Design review: a nanobody against the flagellar regulator FlaF

Target, FlaF from Hyphomicrobiales (possibly one domain of it): MYKLSYAEIMEGDLREARAREQIAIDHGIELMKRAEAEGGSSPQMSEALQYVQRLWVFFIENLTDPDNELAAPVKGDLISIGLWAIAEADRILADPSTGFAALIDVNKAIRDGLA
Starting nanobody, 118 residues: QVQLVESGGGLVQPGGSLRLSCAASGFTFSGASMNWYRQVPGQGLEWVTSIFIFGFTAYADSVKGRFTVSRDNPKSTVSLQMNSLKPEDTGVYYCMALTSIYEIQDHWGQGTQVTVSS

Co-folded model of the target and the binder:
């Protein structure tokens, strides 16, 4: 079981924070793809979904920090996306037939926008 | 009371186009993400696209480049333009609103049927 803590995500220089966010998102996508590909009904599914939920809780906390310099529409969209991702993960936990496609595609879109 | 009403479904030939609309009431529309899901025969509910509160969009890989979601906050509507339709796009299309104002709650419409006949 692999976990990224808040401290590990925020480790290092602030100028590198965007690169670390991309790495964290890519890890979540990888976990979800593994859970999707080979019968991800138990430990792999739970691991992927918990990681994604913790990641977006962390991002929302950063986005609501008054010192966060992102523009208000960008912050608003990212917070709204994060809330959606947390809700979608809950939906998959409650009904695994939902699948990971939505979470994977949305996280890919955010990862690409960070570049 | 929250209401979401989808419209614009119908029968279309492969390669054709349709435009779905979802009229919303009973909540602050500009504060909700708006989402399209579809029920495809023989499959579970499938996410199609989302449009977020300031206009960021995301699409399922199966519809990228063919479908475009848009929102009109003054009219409290979300639209889905569907081009280059394929038989596998056949299904019941649902509008879903996820509000962020009070607590995370999903609200669903009753759906509109899209049939792409070969």
């Amino acid at each position: 079981m692999y976990k990224l803590s808040y401290a590990e995500i925020m480790e290092g220089d602030l100028r590198e924070a965007r690169a670390r966010e991309q790495i964290a998102i890519d890890h979540g996508i990888e976990l979800m793809k593994r859970a999707e590909a080979e019968g991800g009904s138990s430990p792999q599914m739970s691991e992927a979904l918990q990681y994604v939920q913790r990641l977006w809780v962390f991002f929302i906390e950063n986005l609501t920090d008054p010192d966060n310099e992102l523009a208000a529409p960008v912050k608003g969209d990212l917070i709204s996306i994060g809330l959606w991702a947390i809700a979608e993960a809950d939906r998959i936990l409650a009904d695994p037939s939902t699948g990971f496609a939505a979470l994977i595609d949305v996280n890919k879109a955010i990862r690409d926008g960070l570049a | 009371q929250v209401q979401l009403v989808e419209s614009g479904g119908g029968l279309v030939q492969p390669g054709g186009s349709l435009r779905l609309s979802c009229a919303a009431s009973g909540f602050t529309f500009s504060g909700a993400s708006m989402n399209w899901y579809r029920q495809v025969p023989g499959q579970g509910l499938e996410w199609v696209t989302s449009i977020f509160i300031f206009g960021f969009t995301a699409y399922a890989d199966s519809v990228k480049g063919r479908f475009t979601v848009s929102r009109d906050n003054p009219k409290s509507t979300v639209s889905l333009q569907m081009n280059s339709l394929k038989p596998e796009d056949t299904g019941v299309y649902y509008c879903m609103a996820l509000t962020s104002i009070y607590e995370i709650q999903d609200h669903w419409g009753q759906g509109t049927q899209v049939t792409v006949s070969s």

Residues are numbered sequentially along each chain. Every structure and every outcome below was computed; nothing was measured at the bench.

The site lies on target helices. One stretch runs from P73 to R91, and a second, from T98 to I110, supplies the rest. Much of the surface is greasy (I81, L83, W84, I86, V106, A109, I110), but acids sit among those residues (D77, E88, D105), with R91 at one edge. In the starting model, the binder's CDR2 did most of the work. F52 lay against S80, I81 and W84, F54 against P73, G76 and D77, and F56 against D77, I81, A109 and I110, while the backbones of I53, F54 and F56 hydrogen-bonded to D77. From CDR3, L98 covered L83, W84 and A87, and I104 touched L83. Framework W47 packed on W84, A102, D105 and V106, and Y37 hydrogen-bonded to E88 and R91. Binder D61 sat close to target D105, a pairing of like charges.

1. The first variant combined G55R, F56V and Y59W, all in CDR2. Its interface with the target was predicted to be weaker, so the starting design stayed the reference. F56 had packed on target D77, I81, A109 and I110, whereas G55 and Y59 had made only slight contact with D77 and D105. The model could not place the new side chains reliably. Valine offers less surface than phenylalanine, which may have contributed, but the three changes cannot be separated.

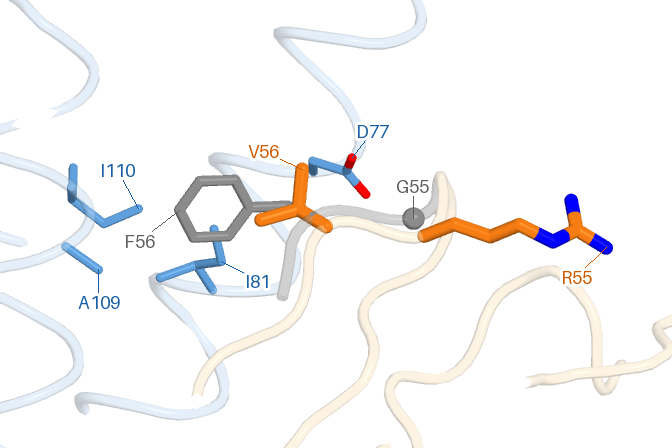
Close-up of G55R and F56V, with the old side chains in gray, the new ones in orange and target residues D77, I81, A109 and I110 in blue. Dashes in these pictures mark polar contacts in a single prediction; the description keeps to bonds found in a majority of the models.

2. This variant carried S33A in CDR1 with I53V and A58L in CDR2. For this binder, the trio was predicted to help binding by a wide margin, and it became the reference. L58 now packed on target V106, which A58 had scarcely reached. V53 kept its backbone bond to D77 and its contact with S80 but gave up G76; A33 remained peripheral, near S80. F56 lost I110. Leucine's larger greasy surface beside V106 is a plausible contributor, though the trial does not isolate it.

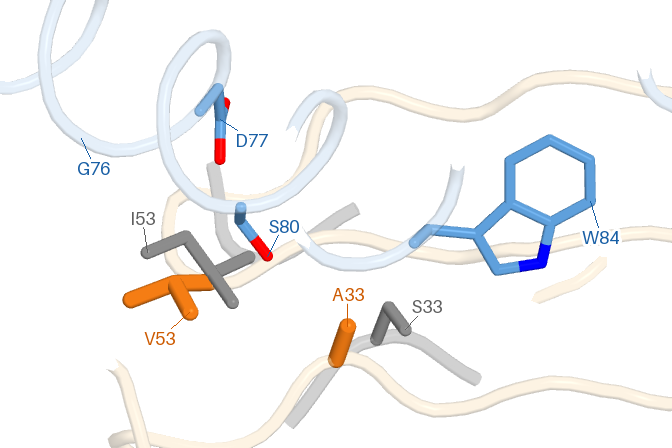
Close-up of S33A and I53V near target residues G76, D77, S80 and W84.

3. F54G, in CDR2, was tested alone. The variant likely ranked above the reference as a binder, by a clear margin, and replaced it. The phenylalanine had packed on target P73 and G76; glycine gave up that packing but kept the backbone hydrogen bond to D77. Around it, V53 regained G76 and moved its backbone bond from D77 to S80, while the backbone of G55 gained a bond to D77. Removing the bulky ring may have let the loop settle closer.

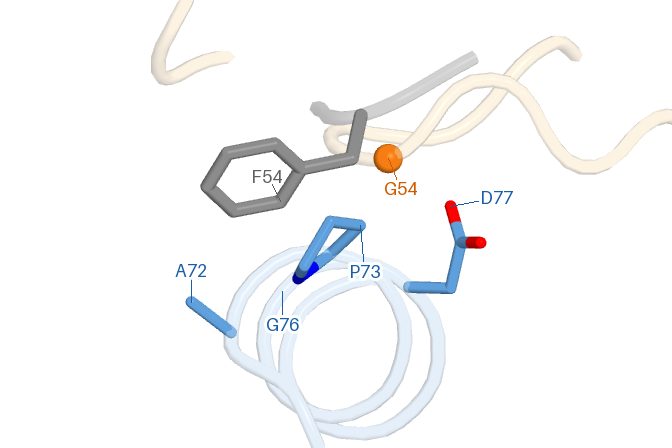
Close-up of F54G beside target residues A72, P73, G76 and D77.

4. F52K and F56I changed two CDR2 aromatics together. The pair was expected to weaken the complex with the target severely, and the reference stood. F52 had packed on D77, S80, I81 and W84, and F56 on D77 and I81, with a backbone bond to D77. Neither replacement had a dependable modelled position. Lysine's charge probably suits the greasy ground around I81 and W84 poorly, but the share owed to F56I is unknown.

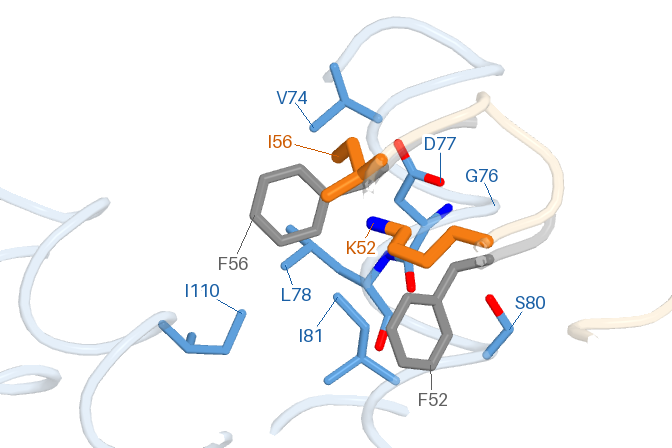
Close-up of F52K and F56I, laid onto the earlier design's pose, with target residues D77, S80, I81 and I110 among those drawn.

5. I104L swapped one greasy CDR3 side chain for its isomer. The variant's predicted grip on the target loosened greatly, and it was set aside. I104 had packed on target L83 and I86; L104 kept L83 and lost I86. Since the two side chains are equal in size and polarity, shape is the likely difference, with isoleucine's branch nearer the backbone apparently the better fit. One lost contact seems little to explain so large a drop.

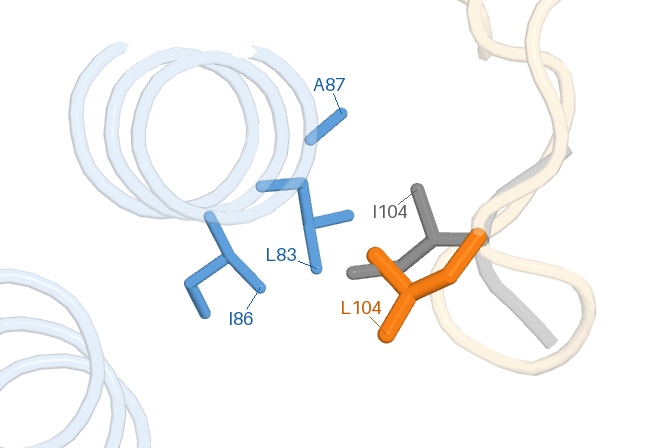
Close-up of I104L with target residues L83, I86 and A87.

6. L98I and S100A were made together in CDR3. On this pair, predicted binding improved clearly, and both substitutions were carried forward. I98 held on to target L83 and W84 but gave up A87. A100 packed on L83, which S100 had only grazed. Replacing a polar hydroxyl with a plain methyl beside a leucine is a reasonable explanation, though the trial cannot divide the gain between the two positions.

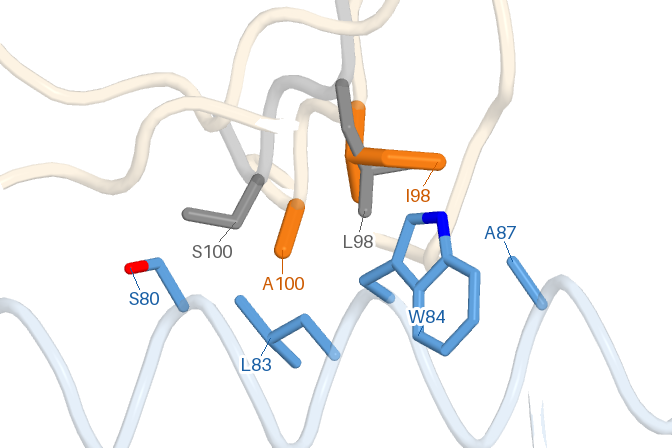
Close-up of L98I and S100A around target residues S80, L83, W84 and A87.

7. L58Y returned to the CDR2 position beside the target's second helical stretch. Its interface was predicted to be weaker, and leucine was kept. L58 had packed on V106 and A109; Y58 kept both and added D105. The contact list therefore does not explain the loss. Perhaps the larger ring is simply harder to accommodate here than leucine.

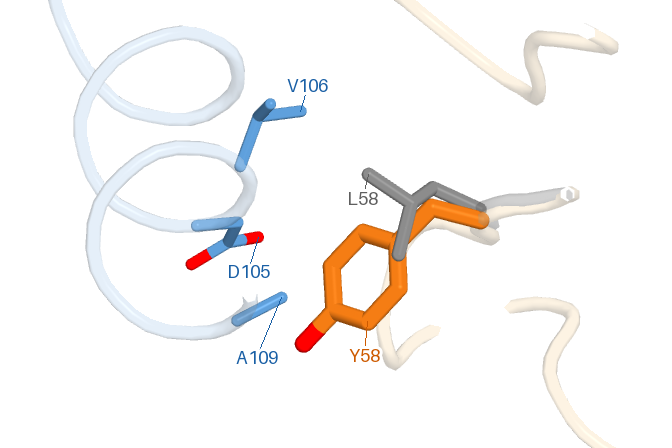
Close-up of L58Y beside target residues D105, V106 and A109.

8. A33T, F52N and F56R spanned CDR1 and CDR2. Together they were predicted to hinder binding badly, so the reference was unchanged. A33 had only skirted S80, but F52 and F56 had both been packed on the target, sharing D77 and I81. No trustworthy placement emerged for any of the new residues. Trading two aromatic rings for polar or charged groups probably cost greasy contact, although the individual effects remain mixed.

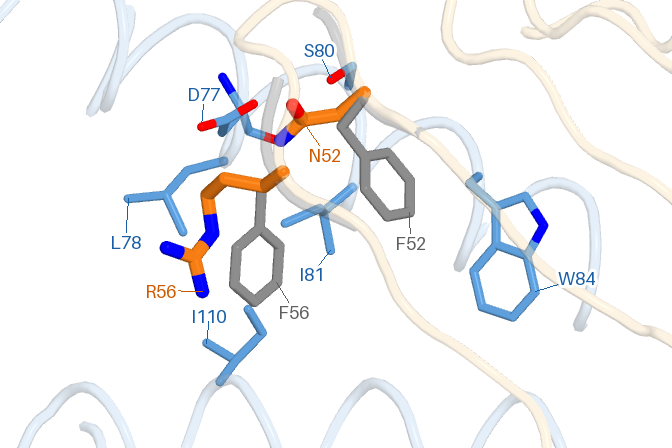
Close-up of F52N and F56R, laid onto the earlier design's pose, near target residues D77, S80, I81, W84 and I110.

9. A33L enlarged a single CDR1 side chain. The variant likely ranked far below the reference as a binder, and alanine stayed. A33 made only marginal contact with target S80, yet the model with leucine lost its confident placement. With greasy character retained, size is the natural suspect: there may be no room for a longer side chain.

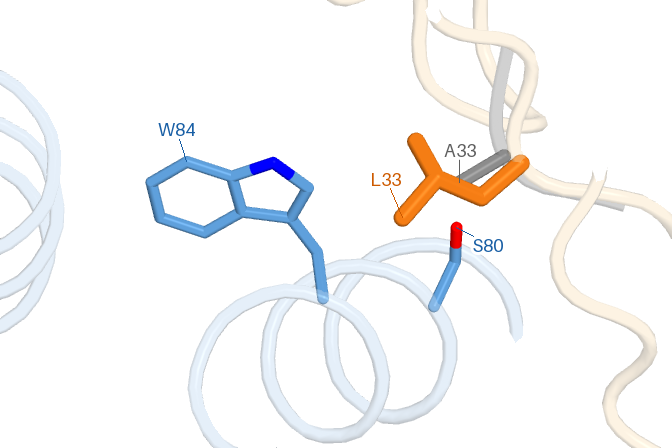
Close-up of A33L with target residues S80 and W84.

10. G55Y in CDR2 was paired with I104T in CDR3. The pair was expected to weaken the complex greatly, and it was not adopted. Y55 kept its backbone bond to D77. T104, however, left L83 and I86 and merely neared D90, while Y37 lost its bond to R91 and A100 its packing on L83. Threonine is more polar than isoleucine, a likely handicap on this greasy patch, but G55Y may have contributed.

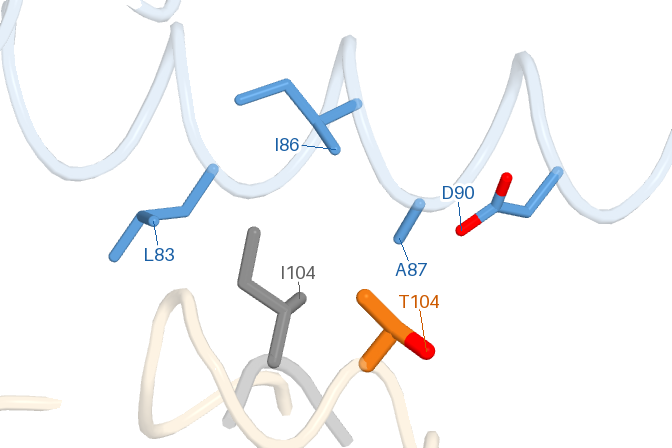
Close-up of I104T near target residues L83, I86, A87 and D90.

11. A100L tested a larger greasy residue in CDR3. The variant's predicted grip on the target neither tightened nor loosened appreciably, so alanine was retained. Both A100 and L100 packed on target L83. The extra bulk seems to have been tolerated without reaching any new partner.

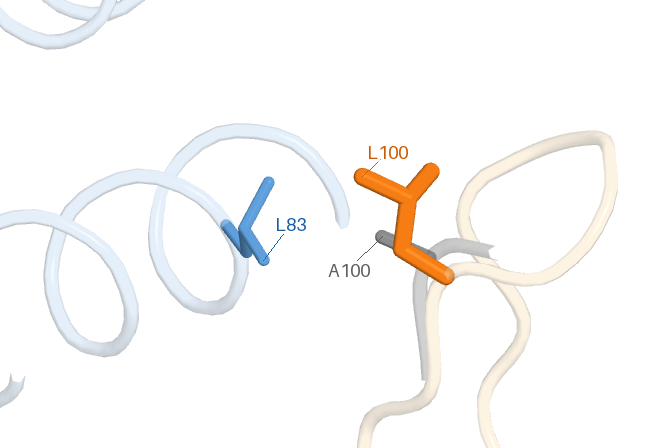
Close-up of A100L against target residue L83.

12. G54S and L58F were combined in CDR2. Predicted binding suffered heavily, and the reference held. S54 kept the backbone bond to D77 and added another hydrogen bond to it, and F58 still packed on V106 and A109. Elsewhere, W47 lost V106, F52 lost D77, and V53 lost its backbone bond to S80. The local gain did not offset a broader loosening; which substitution caused it is unresolved.

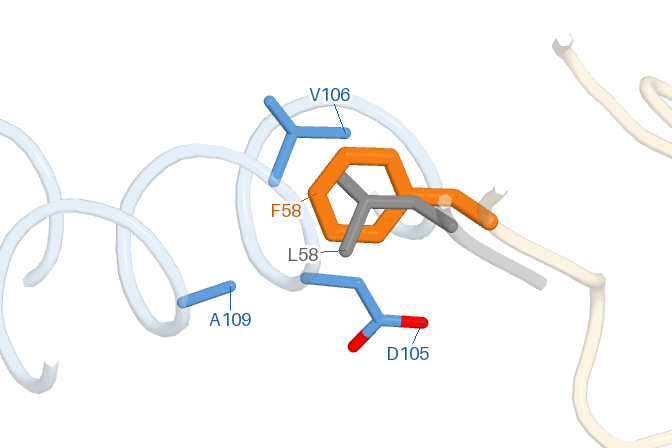
Close-up of L58F beside target residues D105, V106 and A109.

13. S50D placed an acid at the start of CDR2. Its interface with the target was predicted to be much weaker, and serine stayed. S50 had made only light contact with target W84. D50 hydrogen-bonded to W84 and packed on it, but W47 lost its own packing there. A charged group in a largely greasy setting is a probable liability, one that a single new bond did not repay.

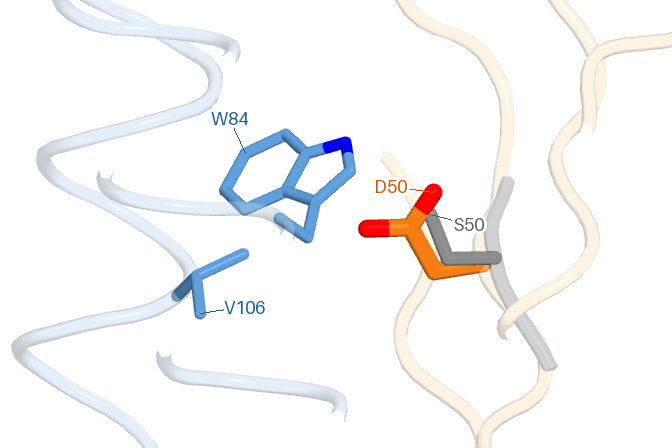
Close-up of S50D near target residues W84 and V106.

14. A33F, S50N and F56D were introduced together. For this binder, the set was predicted to be strongly detrimental, and nothing was carried forward. A33 and S50 had been minor contacts to S80 and W84, while F56 had packed on D77 and I81. None of the replacements could be positioned with confidence. Aspartate at 56 would bring negative charge towards target D77, a likely source of repulsion, but the other two changes may also have done harm.

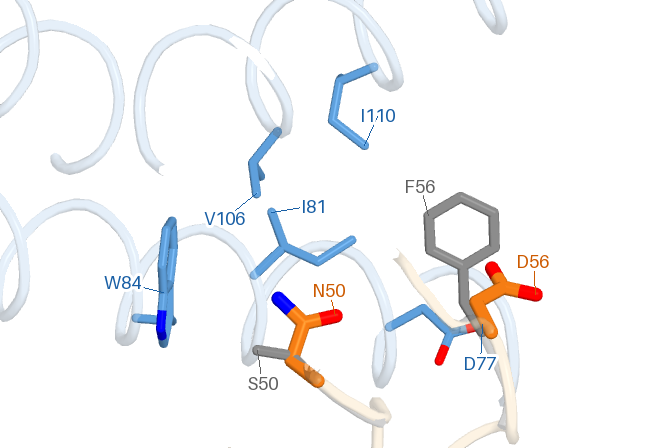
Close-up of S50N and F56D, laid onto the earlier design's pose, with target residues D77, I81, W84, V106 and I110.

15. F52I changed the central CDR2 aromatic alone. The variant likely ranked far below the reference, which was kept. F52 had packed on D77, S80, I81 and W84; isoleucine had no reliable modelled position. Because isoleucine is also greasy, hydrophobicity alone appears insufficient here. The ring's size or aromatic character probably matters.

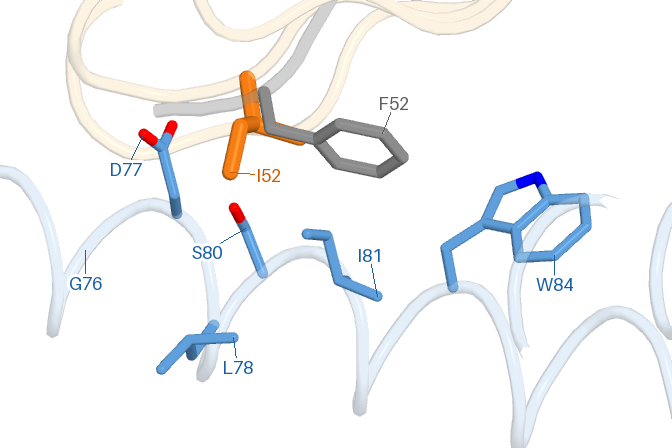
Close-up of F52I, laid onto the earlier design's pose, near target residues G76, D77, S80, I81 and W84.

16. F52T and V53I in CDR2 were joined by D106Q in CDR3. The trio was expected to weaken the complex severely, leaving the reference in place. V53 had packed on G76 and S80 with a backbone bond to S80, and D106 had lightly touched R91. The model settled on no convincing arrangement for the new residues. Losing the F52 ring is a sufficient candidate cause, but the other changes were not tested separately.

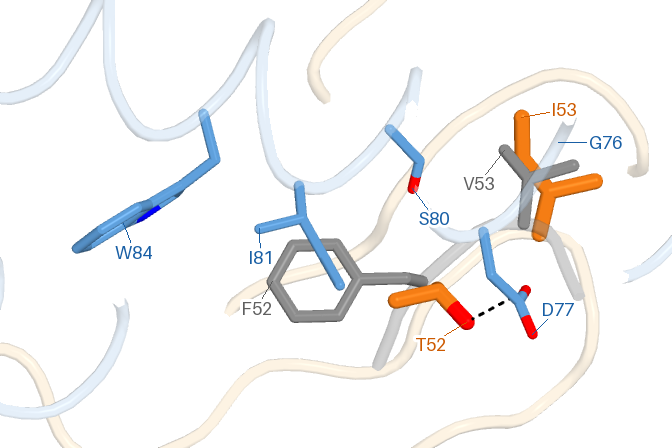
Close-up of F52T and V53I around target residues G76, D77, S80, I81 and W84.

17. F52Q was combined with M96D and D106Y in CDR3. The variant's predicted grip loosened greatly, and it was rejected. Q52 kept D77 and I81 and hydrogen-bonded to S80, but lost W84. D96 lost M96's slight contact with W84, while Y106 gained packing on A87 and R91. Y37 also lost its bond to E88, and V53 its contact with G76. Polar replacements for greasy side chains near W84 probably hurt, though the three effects are entangled.

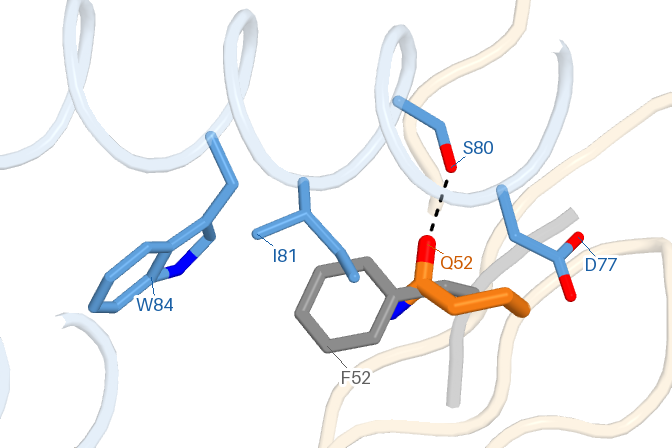
Close-up of F52Q with target residues D77, S80, I81 and W84.

The best design overall was therefore the variant from paragraph 6, which carries S33A, I53V, F54G, A58L, L98I and S100A and was predicted to bind far better than the start.

Final nanobody: QVQLVESGGGLVQPGGSLRLSCAASGFTFSGAAMNWYRQVPGQGLEWVTSIFVGGFTLYADSVKGRFTVSRDNPKSTVSLQMNSLKPEDTGVYYCMAITAIYEIQDHWGQGTQVTVSS

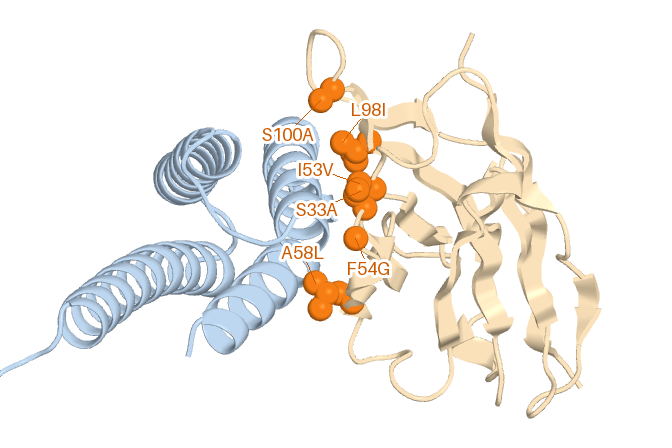
The whole final complex, with the target in pale blue, the binder in pale orange and the side chains that differ from the start as orange spheres.

What this target wants, as far as the predictions go, is a greasy, well-shaped surface with a close-fitting CDR2 backbone. Position 52 favors phenylalanine against I81 and W84: isoleucine failed alone, and lysine, asparagine, threonine and glutamine failed in combinations. F56 is best kept too, though it was never tested alone. Position 54 favors glycine over phenylalanine, leaving the loop's backbone to bond with D77; serine there remains unresolved. Position 58 favors leucine beside V106 and A109, with tyrosine worse and phenylalanine tested only alongside G54S.

In CDR3, isoleucine at 104 suits L83 and I86 better than leucine, and threonine looked poor in a pair. Position 100 accepts alanine or leucine against L83, and isoleucine at 98 is a reasonable choice that was not isolated. Position 33 wants something small, since leucine alone was harmful. Position 50 should avoid aspartate. W47 and Y37 appear to be useful framework anchors, but neither was varied. More broadly, the predictions favor keeping charge off the greasy center and judging a new hydrogen bond by what the rest of the interface gives up for it.